The starting design is a 91-residue minibinder of three helices, two of which lie against its target, profilin-2 from Dictyostelium discoideum.

Target sequence: MTWQAYVDNNLLGAGFASAALLGAADGSVWAHSAGFNVAEGKAITALFQKDGAAFATGIHVAGKKYMAIKSDTRSAYGKLGAGGVVCVKTLTCIIVAVYDDKLQPGAAANIAEKLADYLIDNNC

Starting binder sequence: SKLEKKLEADAKELIDAQRKLAEYTLRMIKENRGDKKEQEAILQQFKKAVKDYMDYLKENYGGLKSYDKKLKQMKKMEKEYLKILKDEMSQ

Predicted structure:
Amino acid sequence: MTWQAYVDNNLLGAGFASAALLGAADGSVWAHSAGFNVAEGKAITALFQKDGAAFATGIHVAGKKYMAIKSDTRSAYGKLGAGGVVCVKTLTCIIVAVYDDKLQPGAAANIAEKLADYLIDNNC
Amino acid sequence: SKLEKKLEADAKELIDAQRKLAEYTLRMIKENRGDKKEQEAILQQFKKAVKDYMDYLKENYGGLKSYDKKLKQMKKMEKEYLKILKDEMSQ
């Protein structure tokens, strides 16, 4: 399965409004949903360097700042309006997925964390 | 109602976030022992972040029957966390 297929099927197909996969080493965009342009890749990778990093800075994705509600070396979650963002780091990449009011925050987190588990289990 | 269920879910999420934020803030205060100005800045960041969580609930759920109960819970938790954080700052 290609990186774009994970975005399209596992993230957009599960109800996320926008999604991308970034390289964990440099924040480069490996795949993204149409129109979702993540320019903050380096800052996003920095969130996972130590617990709590997102509490200090917020989470900046595609020109928006999300209010951090979780921040550790694997996961950074943020809220903005009726939606939010879920960022989850695997061995080689970072899932970045934006949800709106059509997807419950708990479901959003579960979907993204399960994809991360699958990628990790496959040495990604 | 649907809106009351959303409030319950969001409030649970923000109550948990407040706990995590307090744990992070305590760690940052401990890491900055001997630097009272930085410790005070860290405490002010905590207060601002908690205010942002409460403002989020007010903006989205203000006026609902259970909103006042959730706000009261978060304020009680903030008071308890502030005591812990300030005790650490005074050593």

All structures and effects described here come from a predictive model, not from measurement, and real binding may differ.

On the binder's first helix, Asp10 and Glu13 form salt bridges with target Lys79, Glu13 and Ala17 rest against target Ile69, and Lys20, Leu21 and Tyr24 gather around target Phe55. On the second helix, Tyr53 and Tyr56 both meet target Met67 and hydrogen-bond to the target backbone, at Ala68 and Gly81 respectively. Each candidate is made from the best binder so far, called the template, and compared with it.

The first candidate changes tyrosine 53 to isoleucine, and predicted binding is stronger. The smaller side chain keeps the nonpolar contact with target Met67 but gives up the hydrogen bond to Ala68. Binder Ala17 moves from target Ile69 to Phe55, Leu21 gains target Ala56, and Tyr24 trades target Phe55 for Ala53. Removing the ring may let the first helix settle more favorably. This candidate becomes the template.

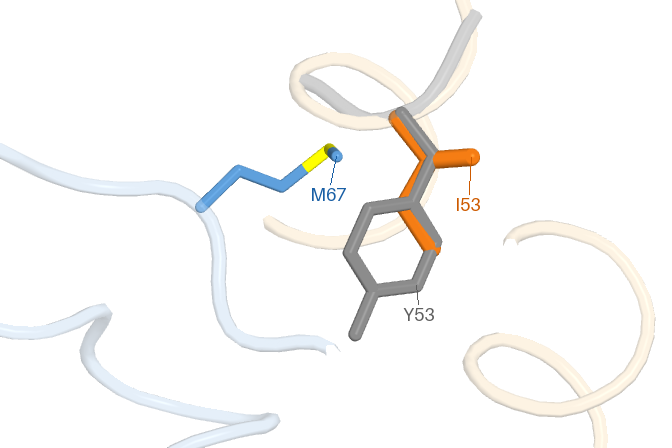
Tyrosine 53 to isoleucine beside target Met67, with the old side chain in gray, the new one in orange and the target in blue. These views use one predicted model apiece and draw its polar contacts as dashes; a bond that most other predictions lack is treated as absent in the text.

Changing alanine 11 to valine in the first helix and lysine 70 to tyrosine in the third is predicted to be advantageous. Neither position holds a steady contact with the target before or after, so the contacts do not explain the gain, and neither mutation can be credited alone. Both are carried forward.

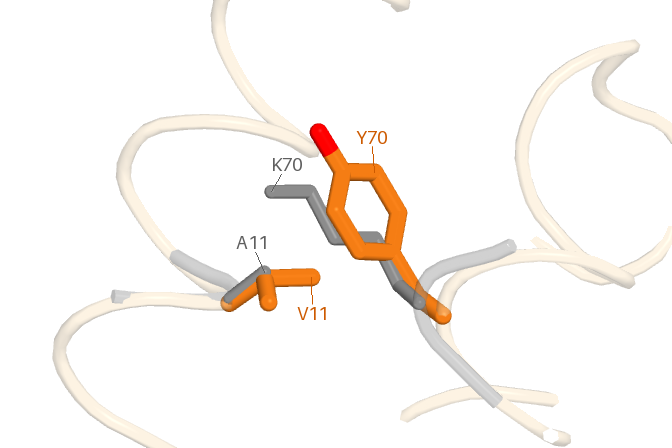
Alanine 11 to valine and lysine 70 to tyrosine, with no target residue near enough to draw.

A candidate with isoleucine 29 to leucine and leucine 57 to phenylalanine scores about level with the template. These positions, in the first and second helices, stay hydrophobic and make no lasting target contact. Binder Arg27 gains packing against target Asp51, without evident benefit, and the template is unchanged.

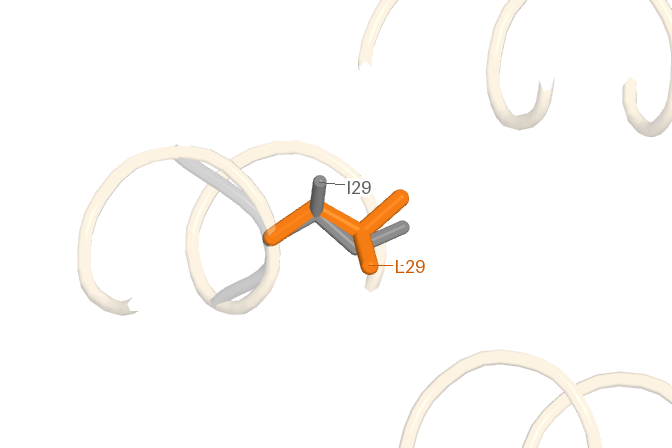
Isoleucine 29 to leucine, with no target residue within drawing range.

With leucine 7 to methionine and aspartate 16 to glutamate, both in the first helix, predicted affinity falls. Neither the old nor the new side chains engage the target steadily, which leaves the loss unexplained. The pair is dropped.

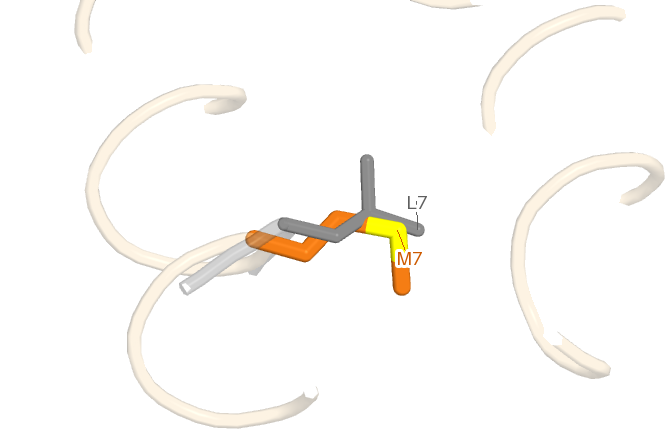
Leucine 7 to methionine, with no target residue close enough to show.

Combining asparagine 60 to glutamine with leucine 85 to phenylalanine is predicted to be damaging. In the second helix, Asn60 only grazes target Gly81 and Ala82, whereas the longer glutamine settles against Gly81. Position 85, in the third helix, stays off the interface. The closer contact does not account for the loss, and the two effects cannot be separated. The candidate is set aside.

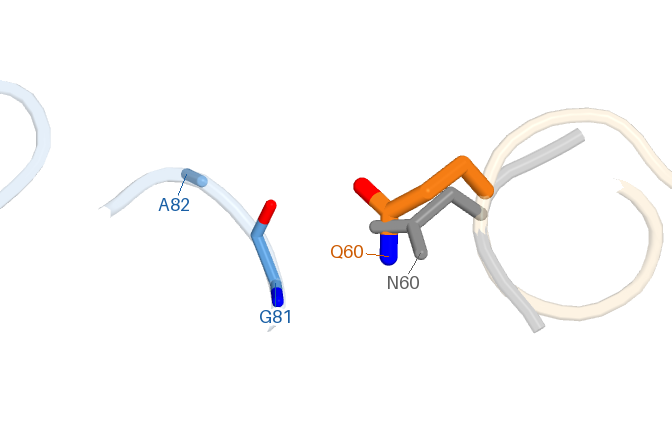
Asparagine 60 to glutamine beside target Gly81 and Ala82.

The next candidate carries methionine 28 to glutamine and arginine 33 to lysine, a pair predicted to be tolerated. Met28, in the first helix, merely brushes target Lys50, while the glutamine amide forms a hydrogen bond with it. Position 33 lies in a loop and has no steady target partner. With no net gain from the pair, the template stays.

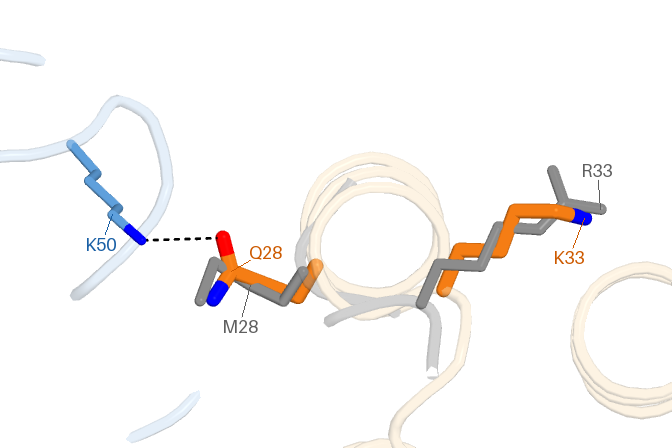
Methionine 28 to glutamine and arginine 33 to lysine, shown with target Lys50.

On changing tyrosine 24 to leucine, predicted binding is much weaker. The tyrosine spreads across target Asp51, Gly52, Ala53 and Ala56, where a loop runs into a helix, but leucine reaches only Gly52. Binder Ala17 and Lys20 also lose target Phe55, Leu14 loses target Met67, and Lys6 comes near the like charge of target Lys79. A broad ring probably covers this patch of small residues better than a short, branched side chain can. Tyr24 is retained.

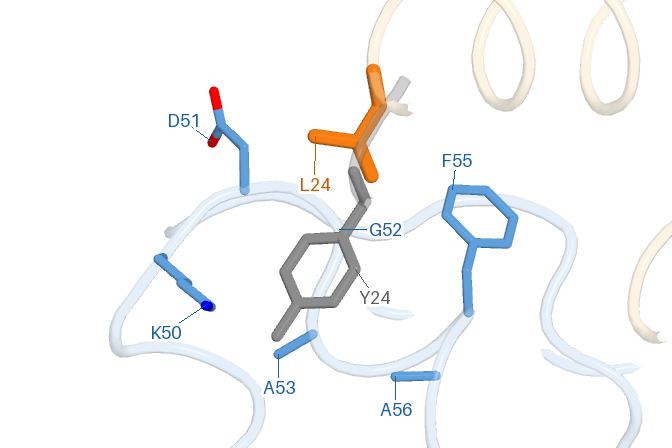
Tyrosine 24 to leucine among target Lys50, Asp51, Gly52, Ala53, Phe55 and Ala56.

Glutamate 13 to leucine, together with aspartate 16 to glutamate, leaves predicted affinity about the same. Position 13 exchanges its salt bridge with target Lys79 for nonpolar contact with Ile69, and position 16 still has no target partner. Binder Arg27 gains packing with target Asp51, while Leu14 loses target Met67 and Tyr56 loses target Lys79 and Leu80. The gains and losses may roughly cancel, and neither mutation is adopted.

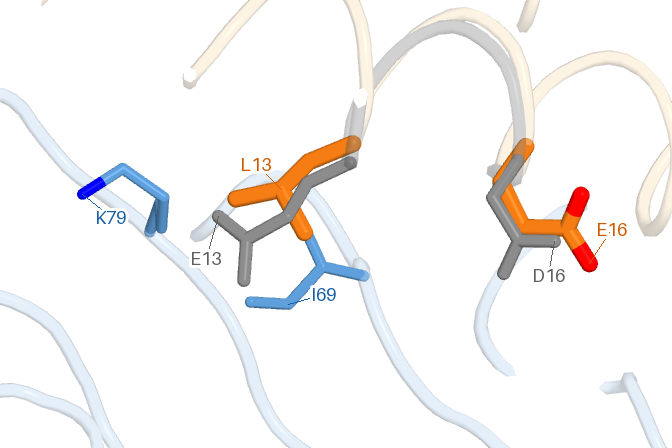
Glutamate 13 to leucine and aspartate 16 to glutamate, shown with target Ile69 and Lys79.

A candidate with tyrosine 24 to glutamine and tyrosine 56 to threonine scores far below the template. Before the change, Tyr24 covers the patch around target Gly52, and Tyr56 lies against target Met67, Lys79, Leu80 and Gly81, hydrogen-bonding to the Gly81 backbone. Afterward the binder cannot be placed reliably, so no new contacts can be read. Small polar side chains presumably cannot replace so much aromatic surface, though the share due to position 56 is unknown. Both tyrosines stay.

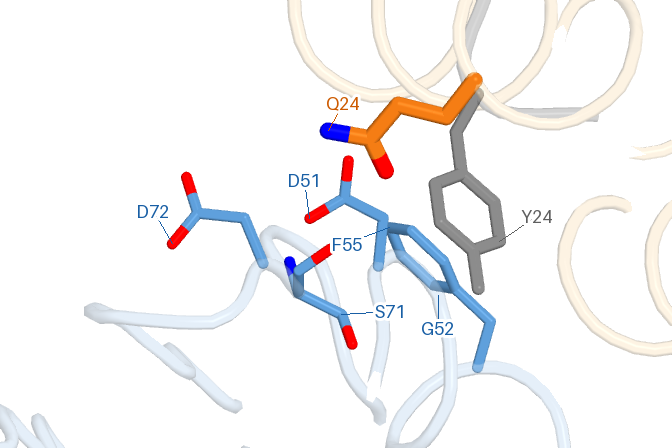
Tyrosine 24 to glutamine, shown with target Asp51, Gly52, Phe55, Ser71 and Asp72.

When arginine 33 to lysine is paired with isoleucine 53 to tyrosine, predicted binding is weaker. Loop position 33 remains out of contact. Tyr53 recovers its hydrogen bond to the backbone of target Ala68, but binder Leu14 leaves target Met67, and Ala17 and Lys20 move from target Phe55 to target Ile69 and Lys70. Since Lys33 appeared earlier in a tolerated pair, the tyrosine is the likelier cause. The template is kept.

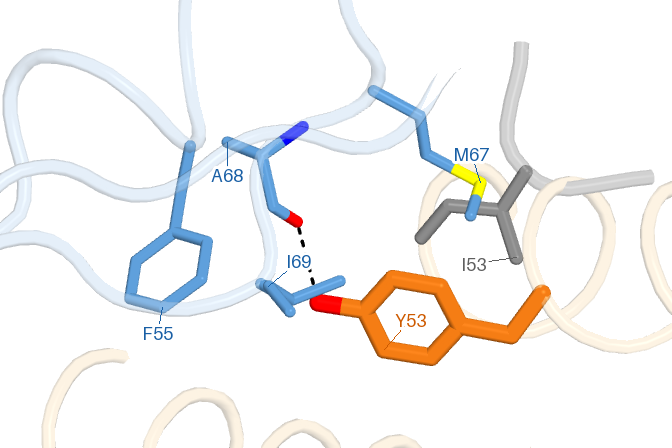
Isoleucine 53 to tyrosine among target Phe55, Met67, Ala68 and Ile69.

With tyrosine 24 to leucine and arginine 27 to asparagine, predicted affinity falls steeply. Leu24 touches target Asp51 and Phe55 but leaves Gly52, Ala53 and Ala56. One helical turn away, the short asparagine loses the hydrogen bond that Arg27 makes to the backbone of target Asp51. The binder shifts, breaking the salt bridge from Glu13 to target Lys79 and forming one from Lys6 to target Asp101. Leu24 alone already causes a large loss, so the cost of Asn27 is uncertain. Neither is kept.

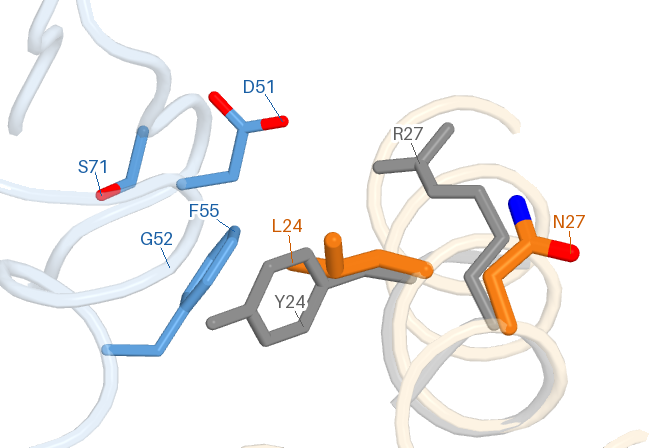
Tyrosine 24 to leucine and arginine 27 to asparagine, shown with target Asp51, Gly52, Phe55 and Ser71.

Made alone, isoleucine 53 to tyrosine is predicted to be damaging. The hydrogen bond to target Ala68 returns, but the binder shifts, and again Leu14 loses target Met67 while Ala17 and Lys20 lose target Phe55. This isolates position 53 and suggests that the hydrogen bond is worth less than the packing the bulky ring disturbs. Ile53 remains.

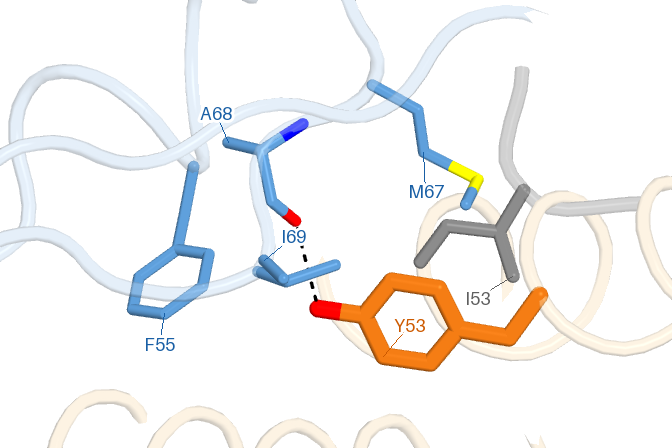
Isoleucine 53 to tyrosine as a single mutation, with target Phe55, Met67, Ala68 and Ile69.

Changing leucine 21 to valine gives a candidate that scores far below the template. Leucine spans Phe55 and Ala56 on the target helix, whereas valine, one carbon shorter, meets only Phe55. Its neighbors are affected too: Tyr24 loses target Ala53 and Ala56, and Ala17 slips from target Phe55 to Ile69. Leucine's reach appears to help seat this stretch of the first helix, and it is retained.

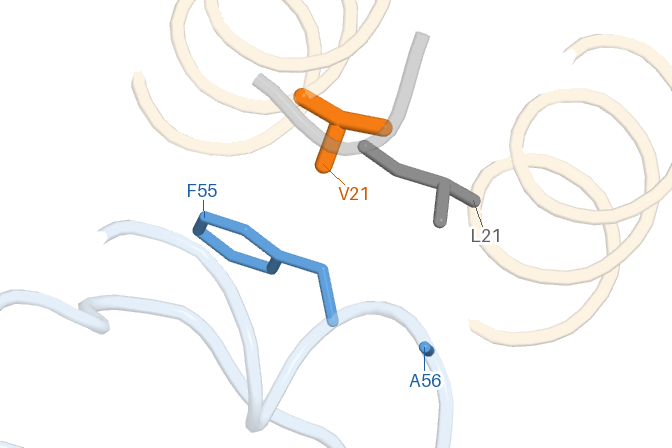
Leucine 21 to valine beside target Phe55 and Ala56.

With methionine 28 to glutamate and asparagine 60 to glutamine, predicted affinity rises slightly. Glu28 turns a glancing contact with target Lys50 into a salt bridge, and Gln60 again rests against target Gly81. Binder Tyr24 also gains target Lys50, while Tyr56 loses target Leu80. Charge pairing is a plausible source of the gain, but neither mutation is tested alone. Both enter the template.

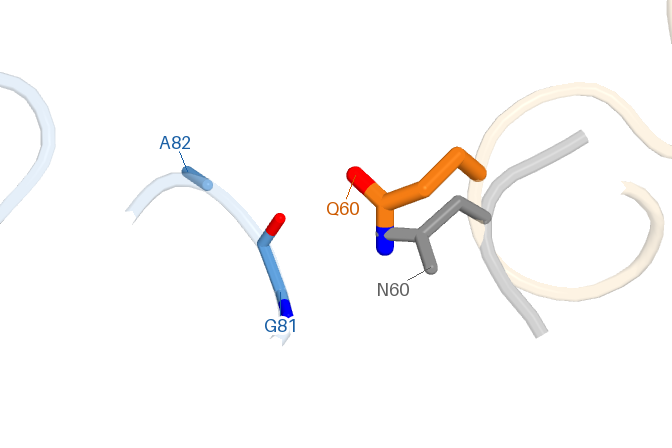
Asparagine 60 to glutamine, shown with target Gly81 and Ala82.

For glutamate 88 to valine, predicted binding is probably weaker. This position near the end of the third helix has no stable target contact with either side chain. Binder Tyr56 regains target Leu80, which does not explain a loss. The mutation is not adopted.

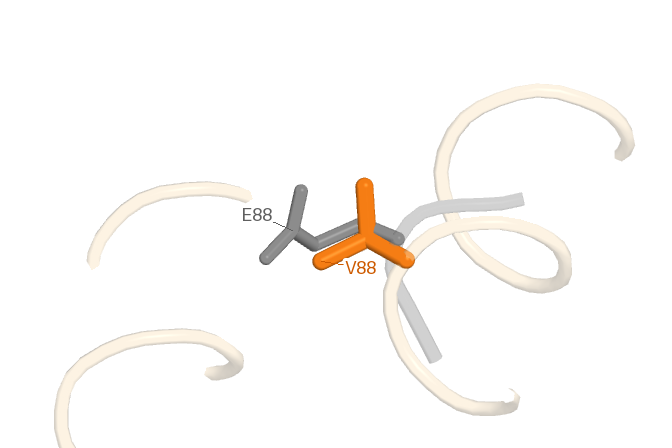
Glutamate 88 to valine, with no target residue near enough to appear.

The best design overall therefore carries alanine 11 to valine, methionine 28 to glutamate, tyrosine 53 to isoleucine, asparagine 60 to glutamine and lysine 70 to tyrosine. Its predicted binding is much stronger than that of the starting design, and its interface is modelled with confidence.

Final binder sequence: SKLEKKLEADVKELIDAQRKLAEYTLREIKENRGDKKEQEAILQQFKKAVKDIMDYLKEQYGGLKSYDKYLKQMKKMEKEYLKILKDEMSQ

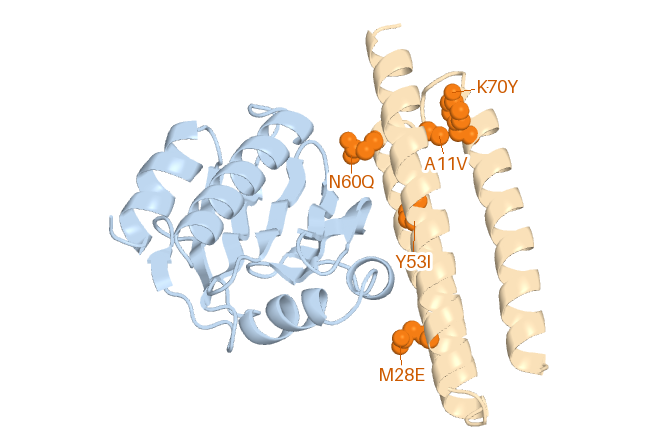
The whole final complex, with the target in pale blue, the binder in pale orange and the side chains that differ from the start as orange spheres.

Against this target, the predictions favor a closely fitted nonpolar center. The binder does best with a broad aromatic tyrosine at 24 over target Gly52, Ala53 and Ala56, a leucine at 21 that reaches both target Phe55 and Ala56, and a compact isoleucine at 53 against target Met67. Tyr56 extends this surface to target Lys79 and Gly81, although its own contribution is not isolated.

Around that center, the favored design faces the target's lysines with acidic side chains: Asp10 and Glu13 at Lys79, Glu28 and Glu31 at Lys50, and Asp52 at Lys65. The evidence for these is softer, and leucine is tolerated at 13 in the one pair tried. Gln60, Val11 and Tyr70 come from favorable pairs, without individual credit. The predictions argue against shortening the side chains at 21 or 24, against replacing both interface tyrosines with smaller polar residues, and against a tyrosine at 53, which gains a hydrogen bond at the apparent expense of neighboring packing.